Client: The target is a DUF6894 domain-containing protein from Alphaproteobacteria.

Target sequence: MAQYFLHVHNGTGFTRDEEGQDFADLTAARIGAIDGIRSILSEEVRSGALDLAGQVEVTDAAGHIALTLPFEEAVEIHRRSTTIEESL

Starting nanobody sequence: QLQLVESGGGLVQAGGSLRLSCTASGSVWEMGWFRQGPGKEREFVAYIYVRSGRTYYADSVKGRFTISRDNAKNTLYLQMNSLKSEDTAVYYCAAYASPDYPEQVWGKGTRVTVSS

The two are predicted to dock like this:
Amino acid sequence: MAQYFLHVHNGTGFTRDEEGQDFADLTAARIGAIDGIRSILSEEVRSGALDLAGQVEVTDAAGHIALTLPFEEAVEIHRRSTTIEESL
Amino acid sequence: QLQLVESGGGLVQAGGSLRLSCTASGSVWEMGWFRQGPGKEREFVAYIYVRSGRTYYADSVKGRFTISRDNAKNTLYLQMNSLKSEDTAVYYCAAYASPDYPEQVWGKGTRVTVSS
């Protein structure tokens, strides 16, 4: 078990995680960060926006960076289009 | 099974440079370097995301170390410049095979000794 803090940097600012959370290990914290990012993005989509410029910075209790996870790495975005011009 | 093989460790004088390599046997989503110094806990050094190419560094190595990848060789590099005695450690390569994969894969490590 180790305590990690999941700080959020997004396009409008920085949100410090003052409380932290106990995780089994860094992999568990990474999965928690992925879930947190997906929760943030899903709420933005409900409001008609999708901003992938943010990141989660995972630190230990001493404030040392253990992992940084950009929003764009927590999701896969697929864009496909077929136009009449391609058919011609 | 994904396997990681590090190389490039050795003895170097303070102020010197060394390049570490880590070759992966299969597909990787993200890779990084961690190190464990004598009597210390393992710590983060540098990280790279394969898809985006984004890189991140521990504060203690920013400006001195550079992480990079050769995608054709499936090989991760760590260029270490301006080495200090505090950089003496076993350096481990680590990776995740996919974004949701629950286990980090580790190499056996390569020793770096920085003498003054």

Consultant: All the structures and binding effects discussed here are computed, and none is measured.

Client: What does S52A+Y56D+Y101F do in the first trial?

Consultant: Predicted affinity falls sharply, so the start remains the working design. Originally, S52 hydrogen-bonds to target E73, Y56 rests against target T68 and P70, and the Y101 backbone bonds to target R30. The variant cannot be placed reliably. Losing a hydroxyl and trading a packing ring for a charge may both hurt, but their effects are not separable.

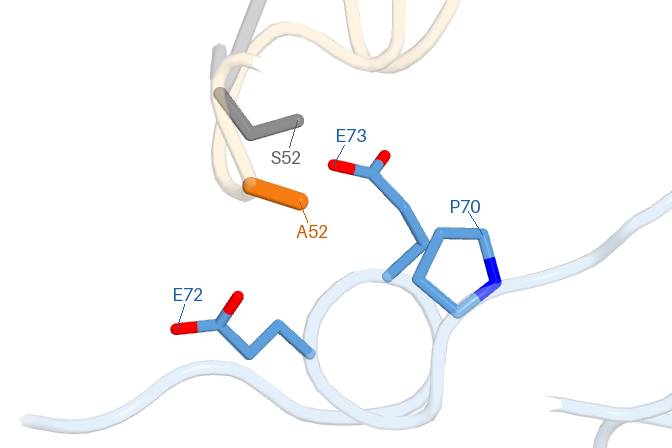
S52A near target P70, E72 and E73, with the old side chain gray, the new one orange and target residues blue. The close-ups each come from a single predicted structure, whose polar contacts are dashed; the description keeps to bonds found in a majority of the models.

Client: What about E30Q+S98W+P99Y?

Consultant: The modelled interaction gets much weaker, with no dependable binding position. Target R30 normally forms a salt bridge with binder E30 and hydrogen bonds with the backbone of binder S98 and P99. Glutamine removes the charge, and two bulky rings may distort that backbone.

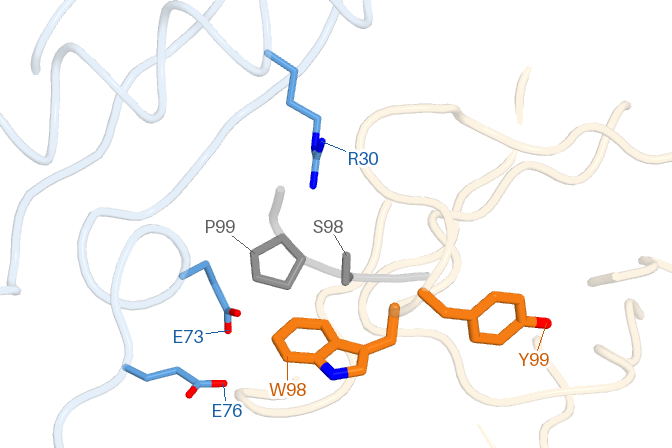
S98W+P99Y laid onto the earlier design's pose, with target R30, E73 and E76.

Client: And W29H alone?

Consultant: Predicted affinity rises, and W29H enters the working design. Tryptophan lies against target E76, whereas histidine only grazes target E73. A smaller, more polar ring may suit this acidic patch, though the contacts do not really explain the gain.

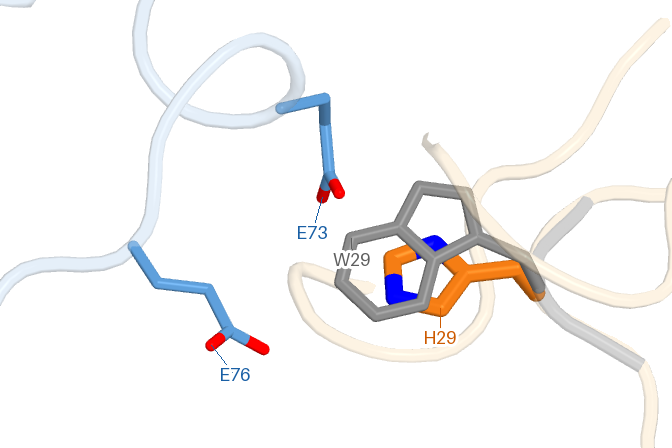
W29H beside target E73 and E76.

Client: How does Y49N fare?

Consultant: Computed binding goes down steeply. The tyrosine hydrogen-bonds to the backbone of target T68 and packs against target T68, L69, P70 and E73. Asparagine is probably too short and polar to cover that surface, and no convincing complex emerges.

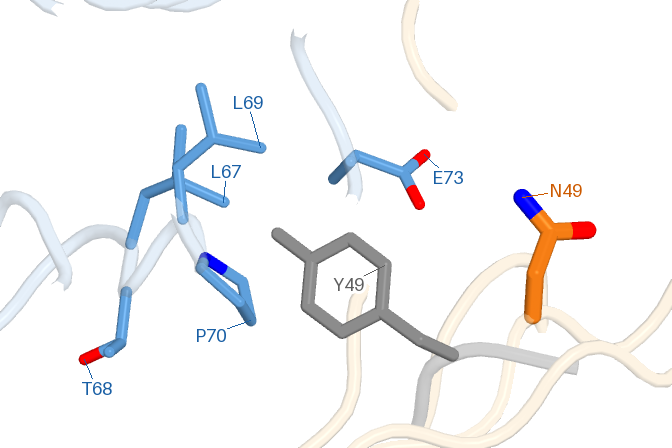
Y49N among target L67, T68, L69, P70 and E73.

Client: What happens with Y49V+R51H+S52H?

Consultant: Predicted affinity decreases greatly, and the variant's placement is uncertain. Besides the Y49 ring, it gives up R51, which bonds to the backbone of target E72 and V75 and pairs with the charge of target E73, and S52, another partner of E73. Histidine, mostly neutral, seems a poor substitute for a long, charged arginine, although any of the three could contribute.

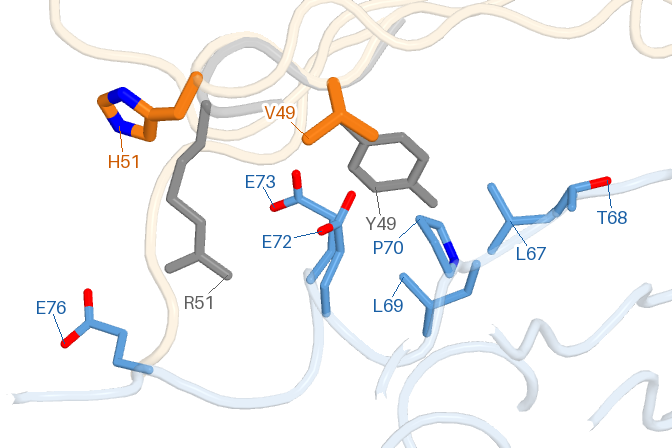
Y49V+R51H laid onto the earlier design's pose, near target T68, P70, E72 and E73.

Client: What does P99V do?

Consultant: The modelled interaction gets much stronger, so P99V joins W29H in the working design. Valine keeps the backbone hydrogen bond to target R30 and adds packing against target A74, while binder H29 gains a bond to the backbone of target E73. A compact hydrophobic side chain appears to fit here, and removing proline's constraint may help the loop settle.

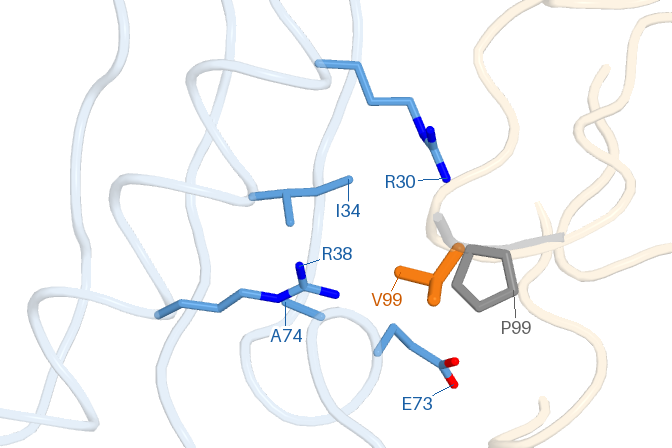
P99V with target R30, I34, R38, E73 and A74.

Client: And P102D?

Consultant: It is expected to reduce affinity. Proline only brushes target T27, and aspartate stays marginal beside target T27 and I31. Binder Y101 even gains a backbone bond to target R30, so the contacts leave the loss unexplained. Proline's stiffness may matter here.

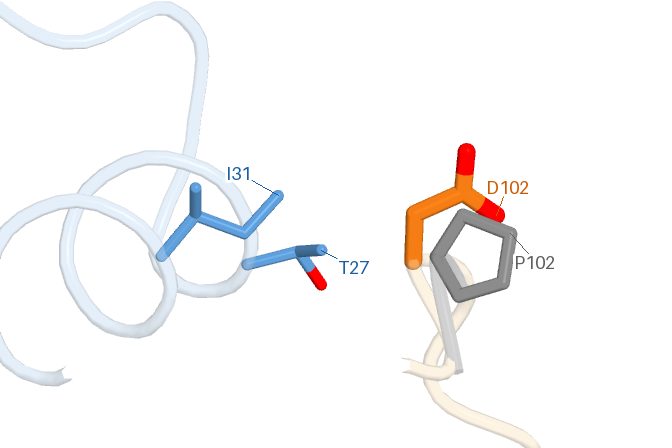
P102D near target T27 and I31.

Client: How about V99D?

Consultant: Predicted affinity falls a long way. Aspartate holds neither valine's backbone bond to target R30 nor its packing against target A74, and binder H29 loses its grip on target E73. A negative charge is probably unwelcome at a nonpolar spot bordered by glutamates.

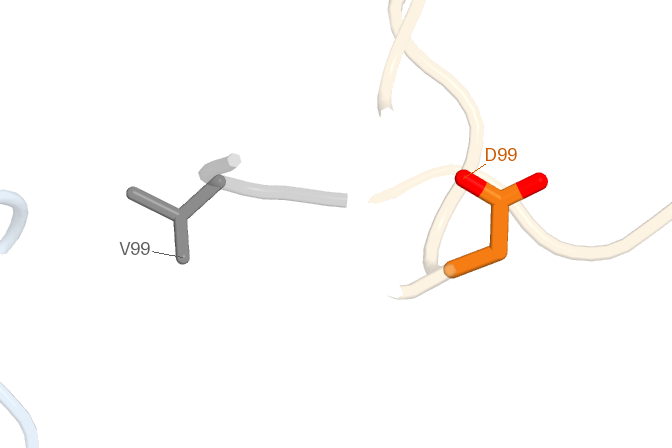
V99D, with the old binder laid onto the new pose and no target residue close enough to draw.

Client: What comes of H29F+R54K+Q104M?

Consultant: Computed binding goes down. Phenylalanine still leans on target E73 but lacks histidine's hydrogen bonds to it. Lysine preserves arginine's salt bridge to target E72 and its packing against target P70 and E72, while M104 gains a backbone bond to target T27. The lost histidine bonds are a plausible cause, though not an isolated one.

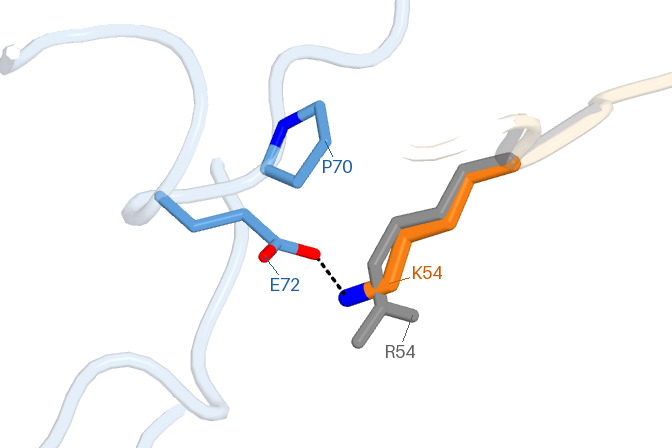
R54K beside target P70 and E72.

Client: And R54K+Y96L+Y101H?

Consultant: This set is expected to reduce affinity greatly. Leucine keeps tyrosine's contact with target R30 but loses its hydrogen bond and packing with target T27. K54 retains the salt bridge to target E72, and binder position 101 stays peripheral. Elsewhere, H29 loses its bond to the backbone of target E73 and V99 leaves target A74, suggesting that the disturbance spreads.

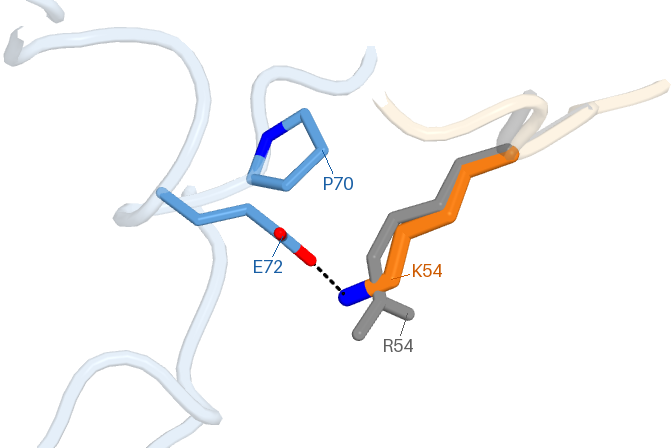
R54K with target P70 and E72.

Client: What is the effect of Y49F?

Consultant: The modelled interaction gets weaker. The ring still covers target L69, P70 and E73, but its packing against target T68 and the hydrogen bond to that residue's backbone disappear. Only a hydroxyl is removed, so that group appears to help anchor the ring.

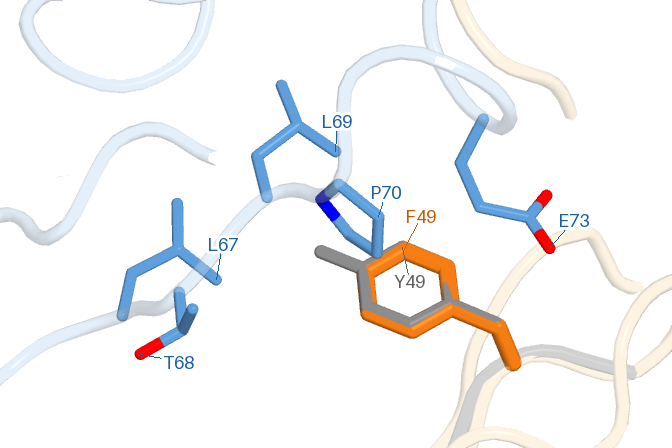
Y49F among target L67, T68, L69, P70 and E73.

Client: And the same exchange nearby, Y47F?

Consultant: Predicted affinity decreases here too. Tyrosine sits against target L67, while phenylalanine makes no lasting contact. No hydrogen bond to the target is involved, so the hydroxyl may supply reach or help orient the ring.

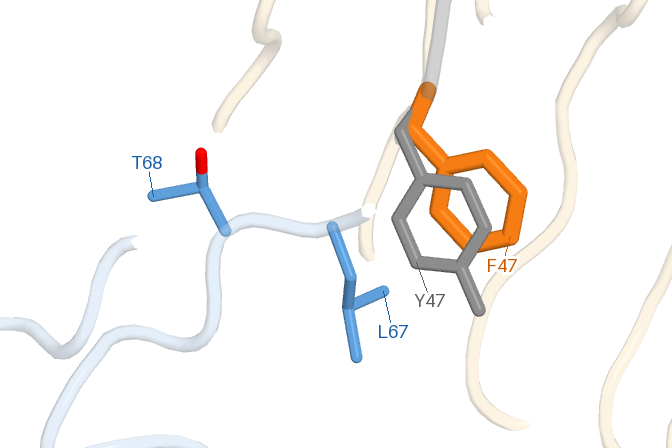
Y47F beside target L67 and T68.

Client: What does Y49N+Y96E+V99K give?

Consultant: Computed binding goes far down, with no trustworthy bound arrangement. Y49N is already very damaging alone in an earlier design, so the others' share is unclear. They remove the ring lying against target T27 and R30 and put a charge where valine meets target A74.

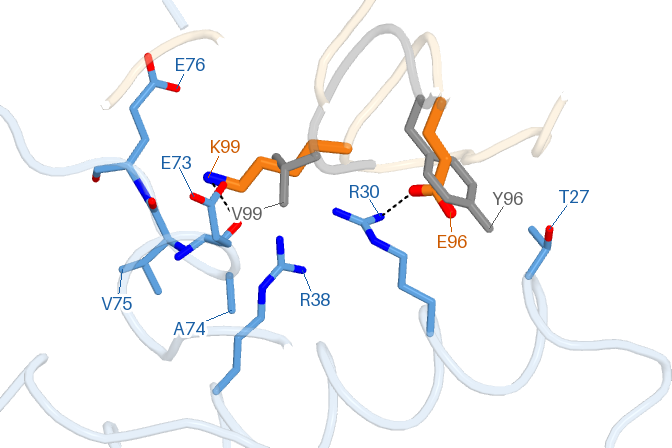
Y96E+V99K near target T27, R30, R38, E73 and A74.

Client: How does E30S+R54K+Y101S turn out?

Consultant: Predicted affinity increases, and all three enter the working design. S30 gives up the salt bridge to target R30, K54 keeps its bridge to target E72 with less packing, and S101 only skims target T27 and R30. Binder R51 also packs less against target E73. These contacts do not account for the gain, and no single substitution can take the credit.

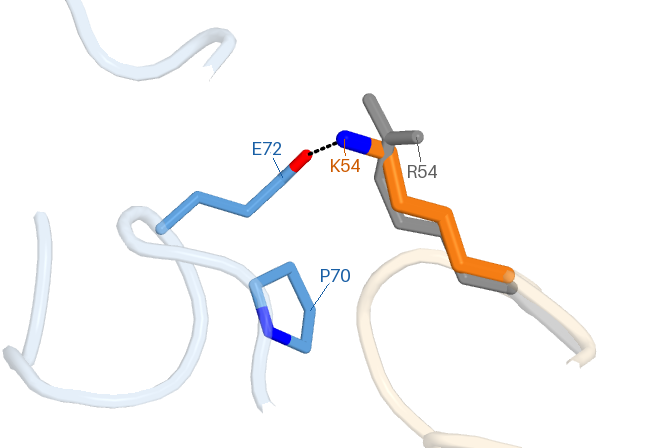
R54K next to target P70 and E72.

Client: What about Y56R?

Consultant: The modelled interaction becomes far weaker. Arginine forms a new salt bridge with target E57 and still touches target T68, but it loses target P70, and binder F44 comes away from target A66. A flat ring against proline seems worth more here than an extra charge pair.

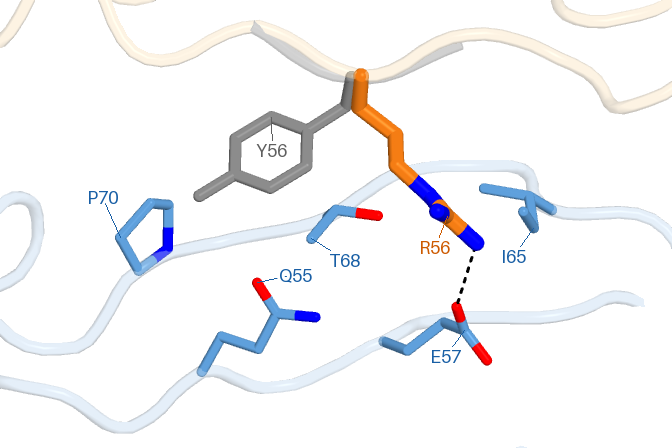
Y56R with target Q55, E57, I65, T68 and P70.

Client: What does Y49F do in this working design?

Consultant: Again, predicted affinity falls. This time phenylalanine keeps all the packing, including target T68, and only the hydrogen bond to that residue's backbone goes. That points more directly to the value of the bond itself.

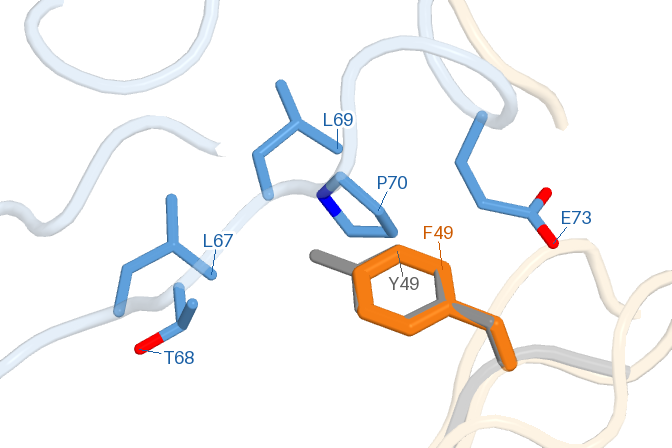
Y49F beside target L67, T68, L69, P70 and E73.

Client: And R51I+Y56V+S98A?

Consultant: Computed binding goes down heavily. Isoleucine loses arginine's salt bridge to target E73 and its bonds to the backbone of target E72 and V75. Valine reaches target T68 but not P70, and A98 no longer makes the backbone bond to target R30. With several anchors lost together, the blame cannot be divided.

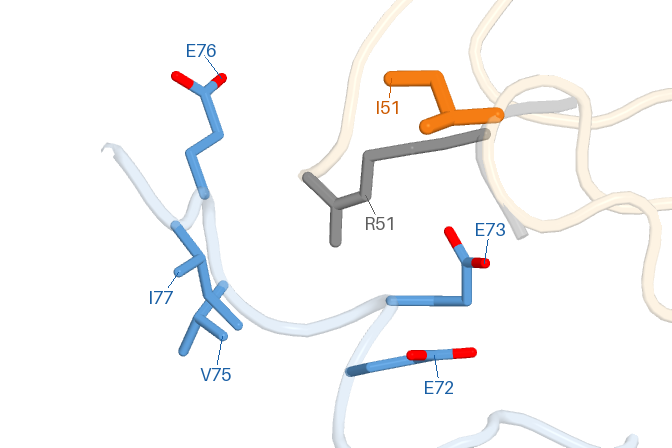
R51I near target E72, E73, V75, E76 and I77.

Client: How does S52Y fare?

Consultant: It is expected to reduce affinity. Tyrosine lies against target E72 and E73, but serine's hydrogen bonds to E73 vanish, and binder R51 loses its bond to the backbone of target V75. The added bulk apparently disrupts a close polar fit.

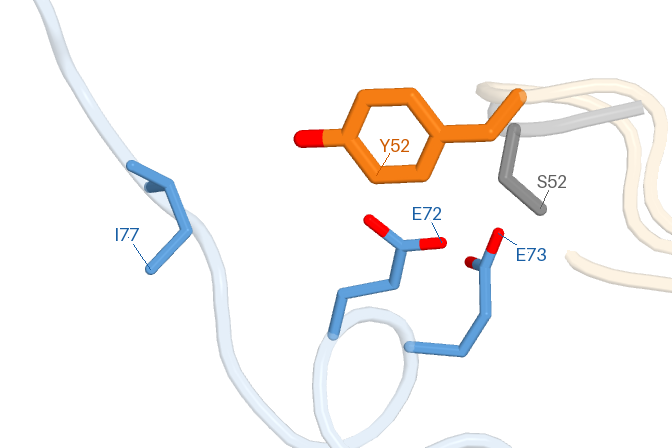
S52Y beside target E72, E73 and I77.

Client: What happens with K54S+V99R+Q104Y?

Consultant: Predicted affinity decreases sharply. Serine loses the salt bridge to target E72 and the packing against target P70. R99 keeps the backbone bond to target R30 but trades target A74 for E76 and approaches target R38, which probably repels it. Binder H29 and S52 both lose contacts with target E73. Y104 gains packing against target L26 and a bond to the backbone of target A66, evidently too little to compensate.

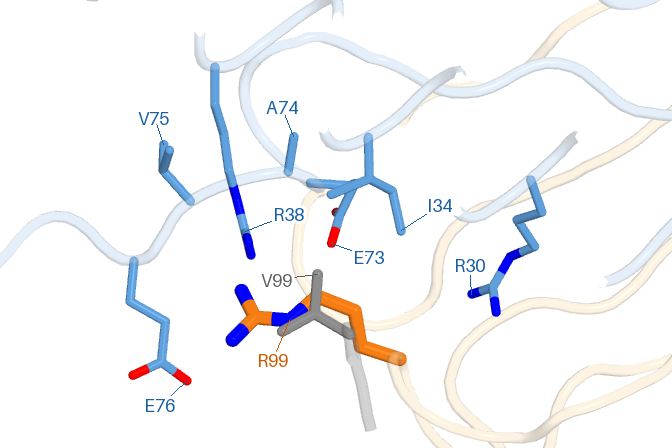
V99R among target R30, R38, E73, A74 and E76.

Client: Which design is best overall?

Consultant: The one carrying W29H+E30S+R54K+P99V+Y101S. Its predicted affinity is far above that of the start, and its interface is modelled with confidence.

Final sequence: QLQLVESGGGLVQAGGSLRLSCTASGSVHSMGWFRQGPGKEREFVAYIYVRSGKTYYADSVKGRFTISRDNAKNTLYLQMNSLKSEDTAVYYCAAYASVDSPEQVWGKGTRVTVSS

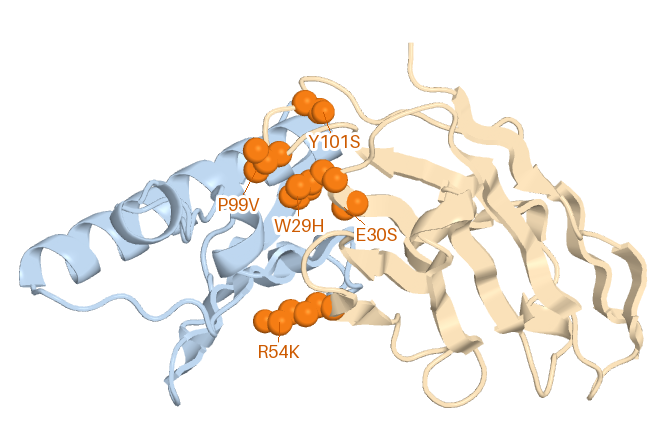
The whole final complex, with the target pale blue, the binder pale orange and side chains that differ from the start as orange spheres.

Client: So what does this target want from a binder?

Consultant: The predictions favor tyrosines along the target strand from L67 to P70: binder Y47, Y56 and Y49, whose ring and hydroxyl both seem to count. Around the target's acidic E72 and E73, they favor hydrogen-bonding and positive side chains, namely binder H29, R51, a small S52, and lysine or arginine at 54.

Toward the target helix bearing T27 and R30, the preferred binder keeps Y96, backbone hydrogen bonds from 98 and 99, and a compact hydrophobic valine at 99 that reaches target A74. Binder F34, F44 and D100 also make contacts, but no trial tests them.

The predictions argue against either charge at binder position 99, bulk at 52, aspartate at 102, and stripping rings or hydroxyls from the packing tyrosines. A new salt bridge is no guarantee of stronger computed binding when it costs existing packing.